# Substitutions in an antibody Fv against a stress responsive A/B barrel domain protein

The target was the stress responsive A/B barrel domain protein: MTEQTRRSFLGRLAKGAALGGLLLLPGQPASAGSAKKGFIHQVYFWLRKPENEQDKARLLEGLRMLSKVKTIREYHIGVPAGATRDVVDASYAISWMLVFKDKAAQDAYQVDPIHLKFVEEYSALWSKVVVYDSIAVE

The starting Fv, numbered sequentially along each chain, was: VH: QVQLVQSGAEVKKPGASVKVSCKAFGYTSTPSLMHWVRQAPGQGLEWVGWIYLQFGKTNYAQKFQGRVTMTRDTSISTAYMELSRLRSDDTAVYYCARRDLYEGGKIIWGQGTMVTVSS VL: DIQMTQSPSSVSASVGDRVTIACRASESIGTFLNWYQQRPGKAPQLLIYAASYLASGVPSRFSGSGSGTDFTLTINSLQPEDFATYYCQQTGTTSYTFGGGTKLEIK

Modelled complex:
């Protein structure tokens, strides 16, 4: 994805860190600040044919289409970074990371016509999908 | 393995309603569409509509708009299609179908439910 | 809803023949087109998705091609089990319209 999308993601995190100054006050609850830092939706795909470069290219094409859903605040399309430590699961083919404003924005993404088309037309390419959804605590 | 099992055959009079059920066995909690497709005797396939199982959003073919209602009960892994104001030309086998997210080159079909509308 | 026109409505052919079935959409659907095979008394089975991708377990004698509005299904060297009815289906919108079907009969 473009440098602008990366800058927007980092810029939002920096603003969250700046707002963390309010969280340094003694006795202040952190819960109000965490709700403003978004909802992260992380997806990992395993291809049915892991060595098939055309299938990988097809899935990337589908994710580029999917990135146009308007409720997405930021996104990252990735591959395993090459780390080999035991705790690193590098067995997936492609990662898909999304930042949303909140759960309602993620729910809207799930029913968006572009998302429905992605699932219907590209799901034959993968054998496994794992999803990690999270909300900020800081 | 996901399997789809539909309710049994129905005989109805014109003007009545029918509600067909489609129960999923196996892994069923993934976000996906459940489609309903019908086939009149000796005729082609006709798409009736879909329901998005996770959120209950529906979309119906224009021909059925106002006469069909699709619902689901996620607690028992069951989708429903109700067709009202039945006519003799609604006589058909009604299928539920969904994409197999773990066998991505496949669609899982129910066995079909024959609905006969006769006076 | 997009209209799908399938031709021919029936084909008579022999084992070993090559058969081509056409499907035309009333407006462009890109490559969002499925093909199904249906044997008498059975539910349909997905054969081709995204215009040209073979579904799991489908023999390589089946192939699909096309984009936009014009699509073809080709069966090379027909086998006895291939005598069935074939349907196209557009998936380019949220309405999933079928073609009228092509019945493939033994000559």
């Amino acid at each position: 994805m473009t440098e602008q999308t990366r800058r927007s993601f980092l810029g939002r995190l920096a603003k969250g860190a700046a707002l963390g100054g309010l969280l340094l006050l003694p006795g202040q609850p952190a819960s109000a600040g965490s709700a403003k830092k978004g909802f992260i939706h992380q997806v990992y795909f395993w291809l049915r044919k892991p060595e098939n470069e055309q299938d990988k290219a097809r899935l990337l094409e589908g994710l580029r289409m999917l990135s146009k859903v308007k409720t997405i605040r930021e996104y990252h399309i990735g591959v395993p970074a090459g780390a080999t430590r035991d705790v690193v699961d590098a067995s997936y083919a492609i990662s898909w990371m999304l930042v949303f404003k909140d759960k309602a924005a993620q729910d809207a993404y799930q029913v968006d016509p572009i998302h429905l088309k992605f699932v219907e037309e590209y799901s034959a390419l993968w054998s496994k999908v794992v999803v990690y959804d999270s909300i900020a605590v800081e | 393995q996901v399997q789809l099992v539909q309710s049994g055959a129905e005989v109805k009079k014109p003007g009545a309603s029918v509600k067909v059920s489609c129960k999923a066995f196996g892994y069923t909690s993934t976000p996906s569409l459940m489609h309903w497709v019908r086939q009149a005797p000796g005729q082609g396939l006709e798409w009736v509509g879909w329901i998005y199982l996770q959120f209950g959003k529906t979309n119906y073919a224009q021909k059925f708009q106002g006469r069909v209602t699709m619902t689901r009960d996620t607690s028992i892994s069951t989708a429903y299609m109700e067709l009202s104001r039945l006519r003799s030309d609604d006589t058909a086998v009604y299928y539920c179908a969904r994409r197999d997210l773990y066998e991505g080159g496949k669609i899982i079909w129910g066995q079909g439910t024959m609905v006969t509308v006769s006076s | 809803d997009i209209q799908m026109t399938q031709s021919p409505s029936s084909v008579s052919a022999s084992v070993g023949d090559r058969v081509t079935i056409a499907c035309r959409a009333s407006e462009s659907i890109g490559t969002f087109l499925n093909w199904y095979q249906q044997r008498p008394g059975k539910a349909p089975q997905l054969l081709i998705y995204a215009a040209s991708y073979l579904a799991s377990g489908v023999p390589s004698r089946f192939s699909g091609s096309g984009s936009g509005t014009d699509f073809t299904l080709t069966i090379n060297s027909l086998q006895p089990e291939d005598f069935a009815t074939y349907y196209c289906q557009q998936t380019g919108t949220t309405s999933y319209t079928f073609g009228g079907g092509t019945k493939l009969e033994i000559k």

All structures and binding effects described here were predicted by computer, not measured.

## Round 1: heavy Arg52, heavy Asn103 and light Asn49

This round put arginine in place of heavy Tyr52 and asparagine in place of both heavy Glu103 and light Tyr49. Heavy Tyr52 had hydrogen-bonded to target Gln110 and lain against Val111 and Leu116. Heavy Glu103 had grazed target Arg48, and light Tyr49 had touched target Ala124.

The variant underperformed the starting design in silico. It could not be placed reliably on the target, so contacts could not explain the loss.

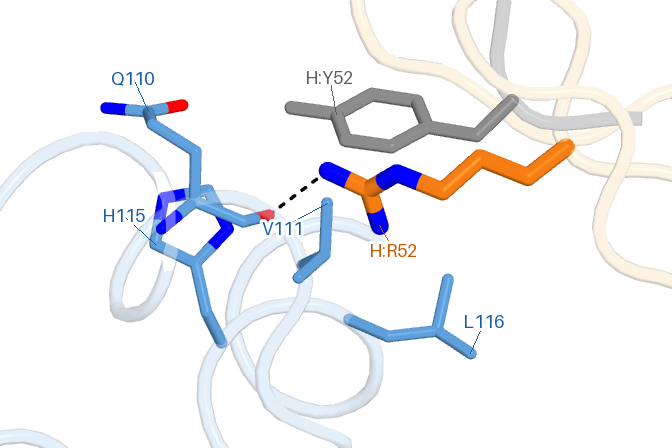
Arginine in place of heavy Tyr52 near target Gln110, Val111 and Leu116, with the old side chain gray, the new orange and the target blue. The close-ups each come from a single predicted structure, whose polar contacts are dashed; a bond that most other predictions lack is treated as absent in the text.

## Round 2: light Ala91

Alanine went in place of light Thr91, a CDR-L3 residue that had hydrogen-bonded to target Glu121.

In silico, this outperformed the starting design by a wide margin and became the running best. Alanine rested against target Glu121, which gained a hydrogen bond from light Asn34. Target Glu120 gained one from heavy His35, along with packing from heavy Arg99, although heavy Tyr52 lost its packing against target Gln110. The smaller side chain probably let both glutamates settle among other partners.

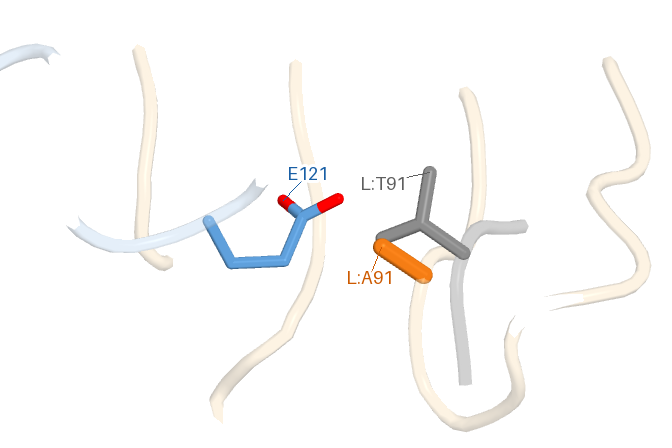
Alanine in place of light Thr91, beside target Glu121.

## Round 3: heavy Lys52

Lysine was tried in place of heavy Tyr52, the CDR-H2 residue that hydrogen-bonded to target Gln110 and covered Val111 and Leu116.

It greatly underperformed the running best in silico, and its position on the target was uncertain. A flexible, charged chain was probably a poor replacement for a ring lying over nonpolar residues.

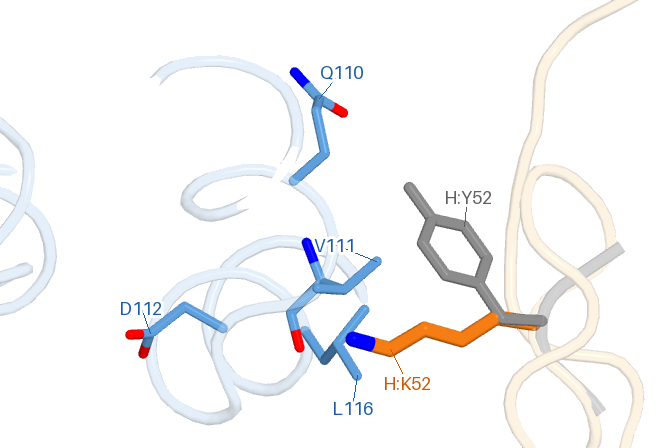
Lysine in place of heavy Tyr52, overlaid on the earlier pose near target Gln110, Val111 and Leu116.

## Round 4: heavy Tyr105, light Tyr54 and light Asp92

Tyrosine went in place of heavy Gly105 and light Leu54, and aspartate in place of light Gly92. The glycine backbones had hydrogen-bonded to target Ser123 and Lys117, respectively, while the leucine had brushed target Arg48.

The combination underperformed in silico. Heavy Tyr105 touched target Ala124, and light Tyr54 found no lasting partner. Salt bridges joined light Asp92 to target Lys117 and heavy Arg99 to target Glu120. However, light Thr31, Asn34 and Tyr49 lost contacts with target Arg58, Glu121 and Leu125, which may have outweighed those gains.

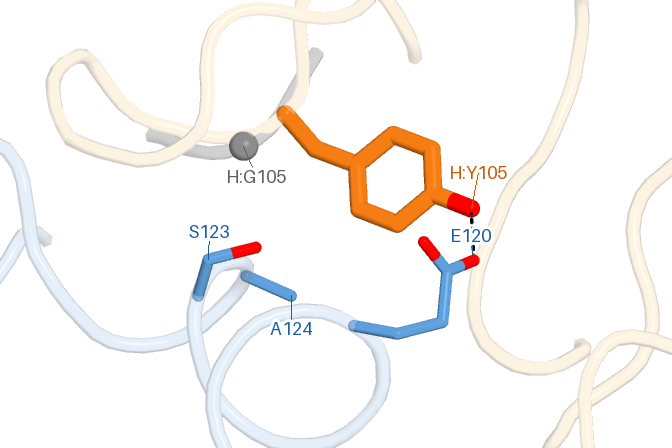
Tyrosine in place of heavy Gly105, near target Ser123 and Ala124.

## Round 5: heavy Phe50, heavy Asn101 and light Gln54

This variant carried phenylalanine in place of heavy Trp50, asparagine in place of heavy Leu101 and glutamine in place of light Leu54. The originals had respectively met target Leu116, Val119 and, faintly, Arg48. The backbone of heavy Leu101 had also hydrogen-bonded to target Trp126.

It underperformed sharply in silico. None of the new residues kept a steady contact, and heavy Tyr52, Phe55 and Lys57 each lost an interaction. Reduced hydrophobic bulk may have loosened the heavy chain's fit.

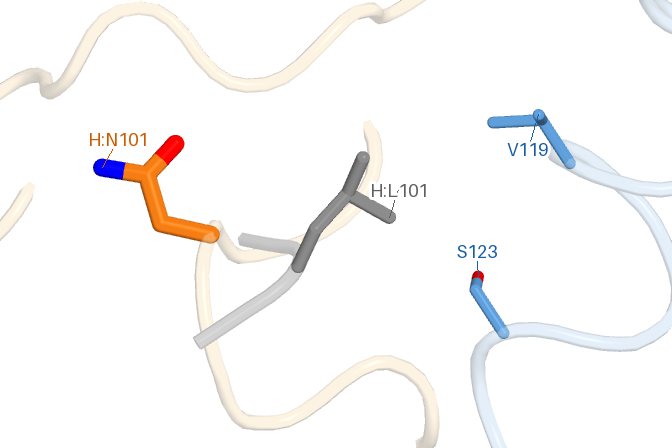
Asparagine in place of heavy Leu101, near target Val119 and Ser123.

## Round 6: heavy Asn52, light Thr91 and light Asp92

Next came asparagine in place of heavy Tyr52, threonine in place of light Ala91 and aspartate in place of light Gly92. The tyrosine had engaged target Gln110, Val111 and Leu116, the alanine Glu121, and the glycine Lys117.

In silico, the design underperformed by a large margin, with no dependable binding geometry. Removing the ring and undoing round 2 were both plausible causes.

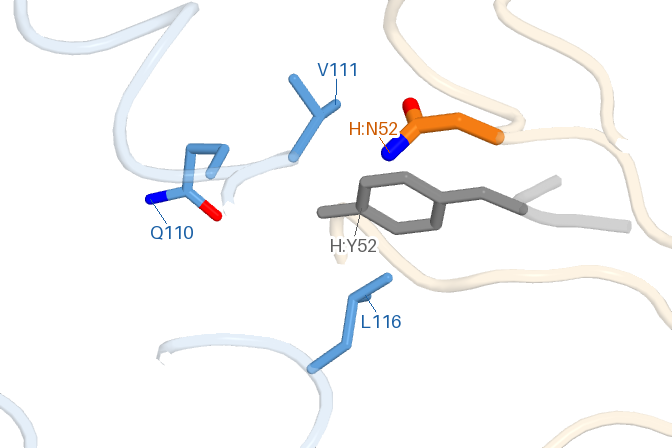
Asparagine in place of heavy Tyr52, near target Gln110, Val111 and Leu116.

## Round 7: heavy Asn35

The sole substitution was asparagine in place of heavy His35, which had hydrogen-bonded to target Glu120.

The result greatly underperformed the running best in silico. Asparagine made no stable contact, the Fv shifted, and light Asn34 lost its bond to target Glu121. Although asparagine can donate hydrogen bonds, it was probably too short to stand in for histidine here.

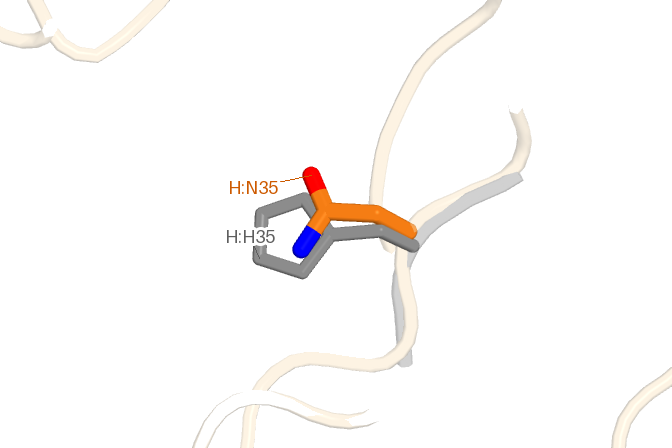
Asparagine in place of heavy His35, with the earlier binder overlaid on the new pose.

## Round 8: light Ser31, Thr91 and Lys92

The light chain received serine in place of Thr31, threonine in place of Ala91 and lysine in place of Gly92. The old residues had contacted target Arg58, Glu121 and Lys117, respectively.

Together they underperformed heavily in silico. Light Ser31 and Thr91 held no steady contacts, light Lys92 only skimmed target Lys117, and both hydrogen bonds gained in round 2 disappeared. Restoring threonine may have undone that fit, with repulsion between the lysines possibly adding to the cost.

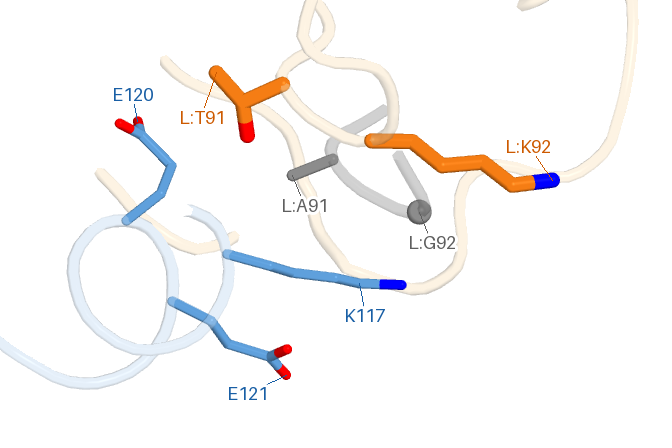
Threonine in place of light Ala91 and lysine in place of light Gly92, near target Lys117, Glu120 and Glu121.

## Round 9: heavy Ser101, light Asp53 and light Leu56

Serine went in place of heavy Leu101, aspartate in place of light Tyr53 and leucine in place of light Ser56. Heavy Leu101 had contacted target Val119 and Trp126, light Tyr53 target Gln54 and Arg58, and light Ser56 target Arg48.

This set underperformed severely in silico and gave no trustworthy complex. Trading two large packing side chains for small polar ones may have removed useful surface.

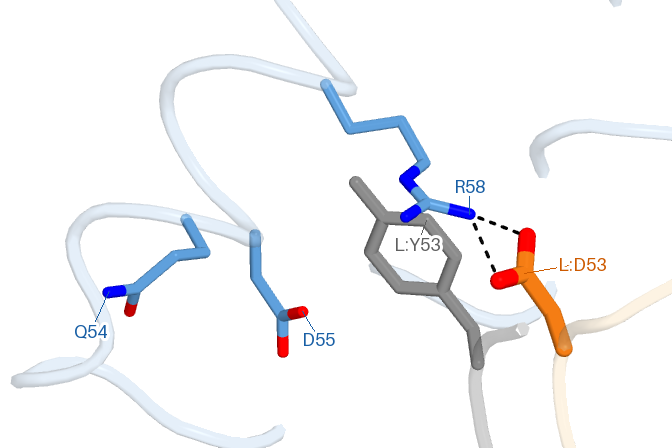
Aspartate in place of light Tyr53, near target Gln54, Asp55 and Arg58.

## Round 10: heavy Leu105, light Leu32 and light Gln56

This round put leucine in place of both heavy Gly105 and light Phe32, and glutamine in place of light Ser56. The glycine had hydrogen-bonded to target Ser123, the phenylalanine had covered target Lys117, Glu121 and Tyr122, and the serine had touched target Arg48.

The variant roughly matched the running best in silico and was not kept. Heavy Leu105 met target Ser123 and Ala124, light Leu32 met target Lys117, Glu120 and Glu121, and light Gln56 had no regular partner. The Fv shifted, losing hydrogen bonds to target Glu120 and Gln110 but gaining one to Asp107 and some packing. These changes apparently balanced out.

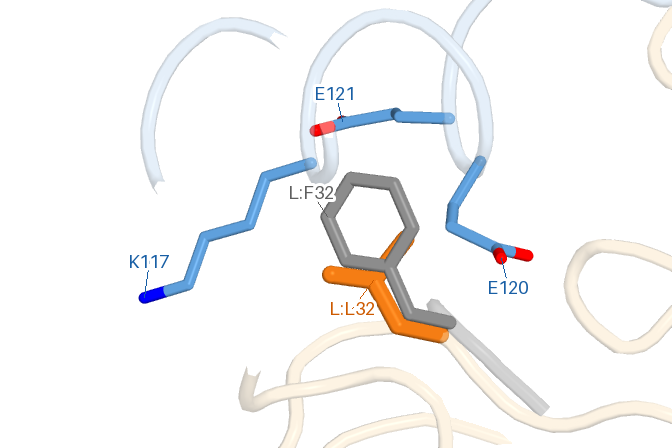
Leucine in place of light Phe32 near target Lys117, Glu120 and Glu121, with the earlier binder overlaid on the new pose.

## Round 11: heavy Asn57, Gln104 and Arg105

The heavy chain received asparagine in place of Lys57, glutamine in place of Gly104 and arginine in place of Gly105. The originals had hydrogen-bonded to the target backbone at Val111, Trp126 and Ser123, respectively.

In silico, the variant greatly underperformed, and its placement was unresolved. Replacing both glycines may have distorted CDR-H3, though losing the lysine could also have mattered.

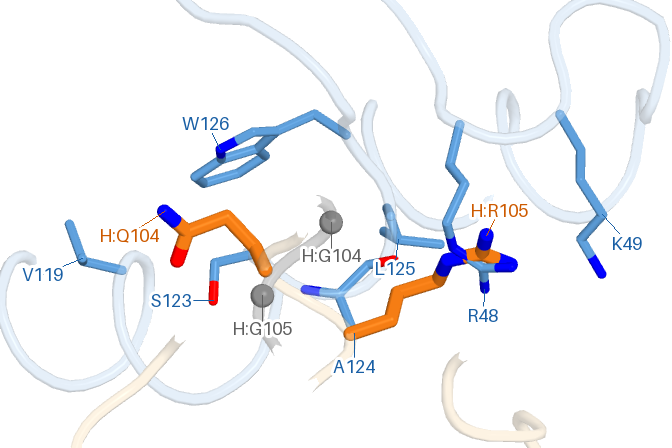
Glutamine and arginine in place of heavy Gly104 and Gly105, overlaid on the earlier pose near target Ser123 and Trp126.

## Round 12: heavy Asp57, light Asp53 and light Glu56

Aspartate went in place of heavy Lys57 and light Tyr53, and glutamate in place of light Ser56. The lysine had reached target Val111, the tyrosine Gln54 and Arg58, and the serine Arg48.

The acidic trio underperformed by a wide margin in silico, yielding no reliable arrangement. Any attraction to the target's arginines apparently failed to compensate for the side chains removed.

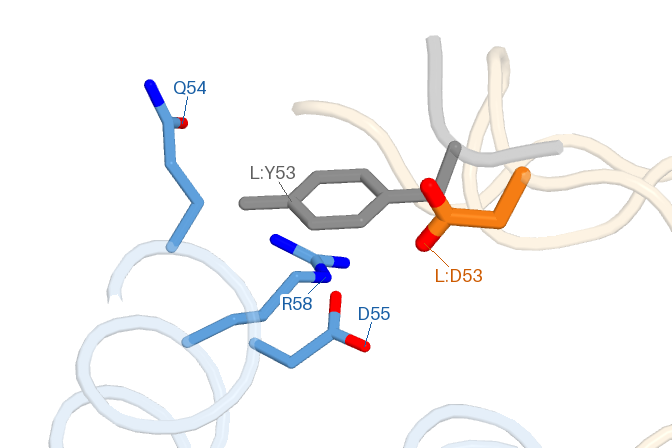
Aspartate in place of light Tyr53, beside target Gln54, Asp55 and Arg58.

## Round 13: heavy Ile32, Tyr55 and Ile101

The heavy chain took isoleucine in place of both Ser32 and Leu101, and tyrosine in place of Phe55. The serine had lacked a steady partner, the leucine had contacted target Val119 and Trp126, and the phenylalanine had lain against target Asp107, Gln110 and Val111.

This design outperformed the running best in silico and replaced it. Heavy Ile32 reached target Val119. Heavy Tyr55 and Ile101 kept their predecessors' contacts, adding a hydrogen bond to target Asp107 and packing against target Ser123, respectively. Heavy Tyr102 also engaged target Val129. Extending the existing fit probably helped, but no substitution was tested alone.

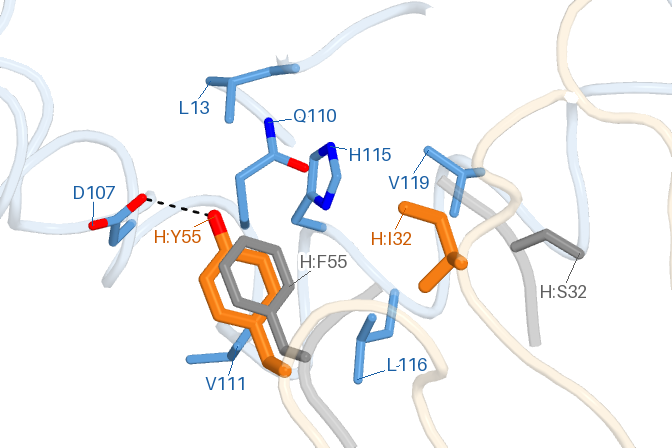
Tyrosine in place of heavy Phe55 and isoleucine in place of heavy Ser32, near target Asp107, Gln110, Val111 and Val119.

## Round 14: heavy Thr52, heavy Ala99 and light Phe96

Threonine went in place of heavy Tyr52, alanine in place of heavy Arg99 and phenylalanine in place of light Tyr96. The originals had hydrogen-bonded to target Gln110, the Glu120 backbone and Glu121, respectively.

The variant greatly underperformed the new running best in silico, and its contacts could not be established. Stripping packing surface and hydrogen-bonding groups together was a likely cause.

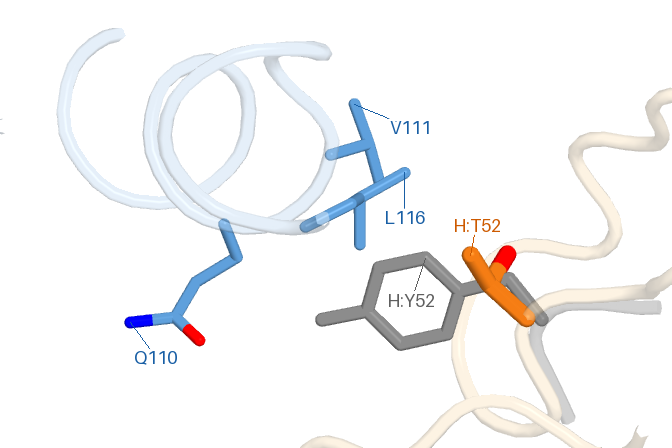
Threonine in place of heavy Tyr52, near target Gln110, Val111 and Leu116.

## The final design and what the target wanted

The best design came from round 13 and carried light Ala91 with heavy Ile32, Tyr55 and Ile101. It far outperformed the start in silico, with moderate confidence in its modelled interface.

Its sequence was: VH: QVQLVQSGAEVKKPGASVKVSCKAFGYTSTPILMHWVRQAPGQGLEWVGWIYLQYGKTNYAQKFQGRVTMTRDTSISTAYMELSRLRSDDTAVYYCARRDIYEGGKIIWGQGTMVTVSS VL: DIQMTQSPSSVSASVGDRVTIACRASESIGTFLNWYQQRPGKAPQLLIYAASYLASGVPSRFSGSGSGTDFTLTINSLQPEDFATYYCQQAGTTSYTFGGGTKLEIK

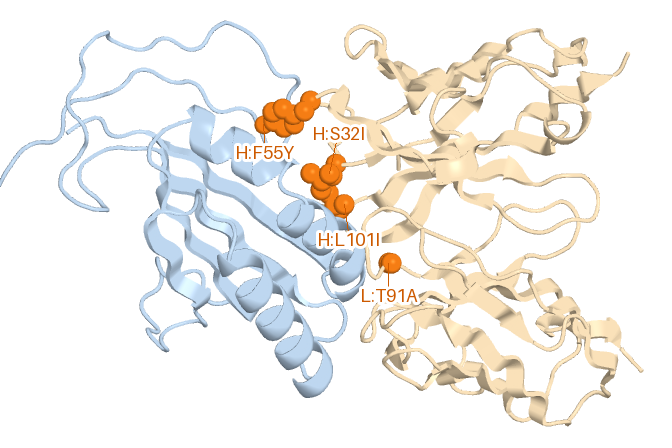
The final complex, with the target pale blue, the binder pale orange and the substituted side chains as orange spheres.

At target Glu120 and Glu121, the predictions favored a small side chain at light position 91, accompanied by hydrogen-bond donors at heavy His35, heavy Arg99, light Asn34 and light Tyr96. Over target Asp107, Gln110, Val111 and Leu116, they favored the aromatic rings of heavy Trp50, Tyr52 and Tyr55. Evidence from combined substitutions also supported branched hydrophobic residues at heavy positions 32 and 101 beside target Val119, and light Tyr53 against target Arg58.

The predictions most clearly disfavored threonine at light position 91, asparagine at heavy position 35 and lysine at heavy position 52, where every variant lacking tyrosine underperformed. Less directly, they argued against replacing heavy Gly104 and Gly105 together, exchanging packing residues for small polar ones, or adding charge at the expense of existing contacts.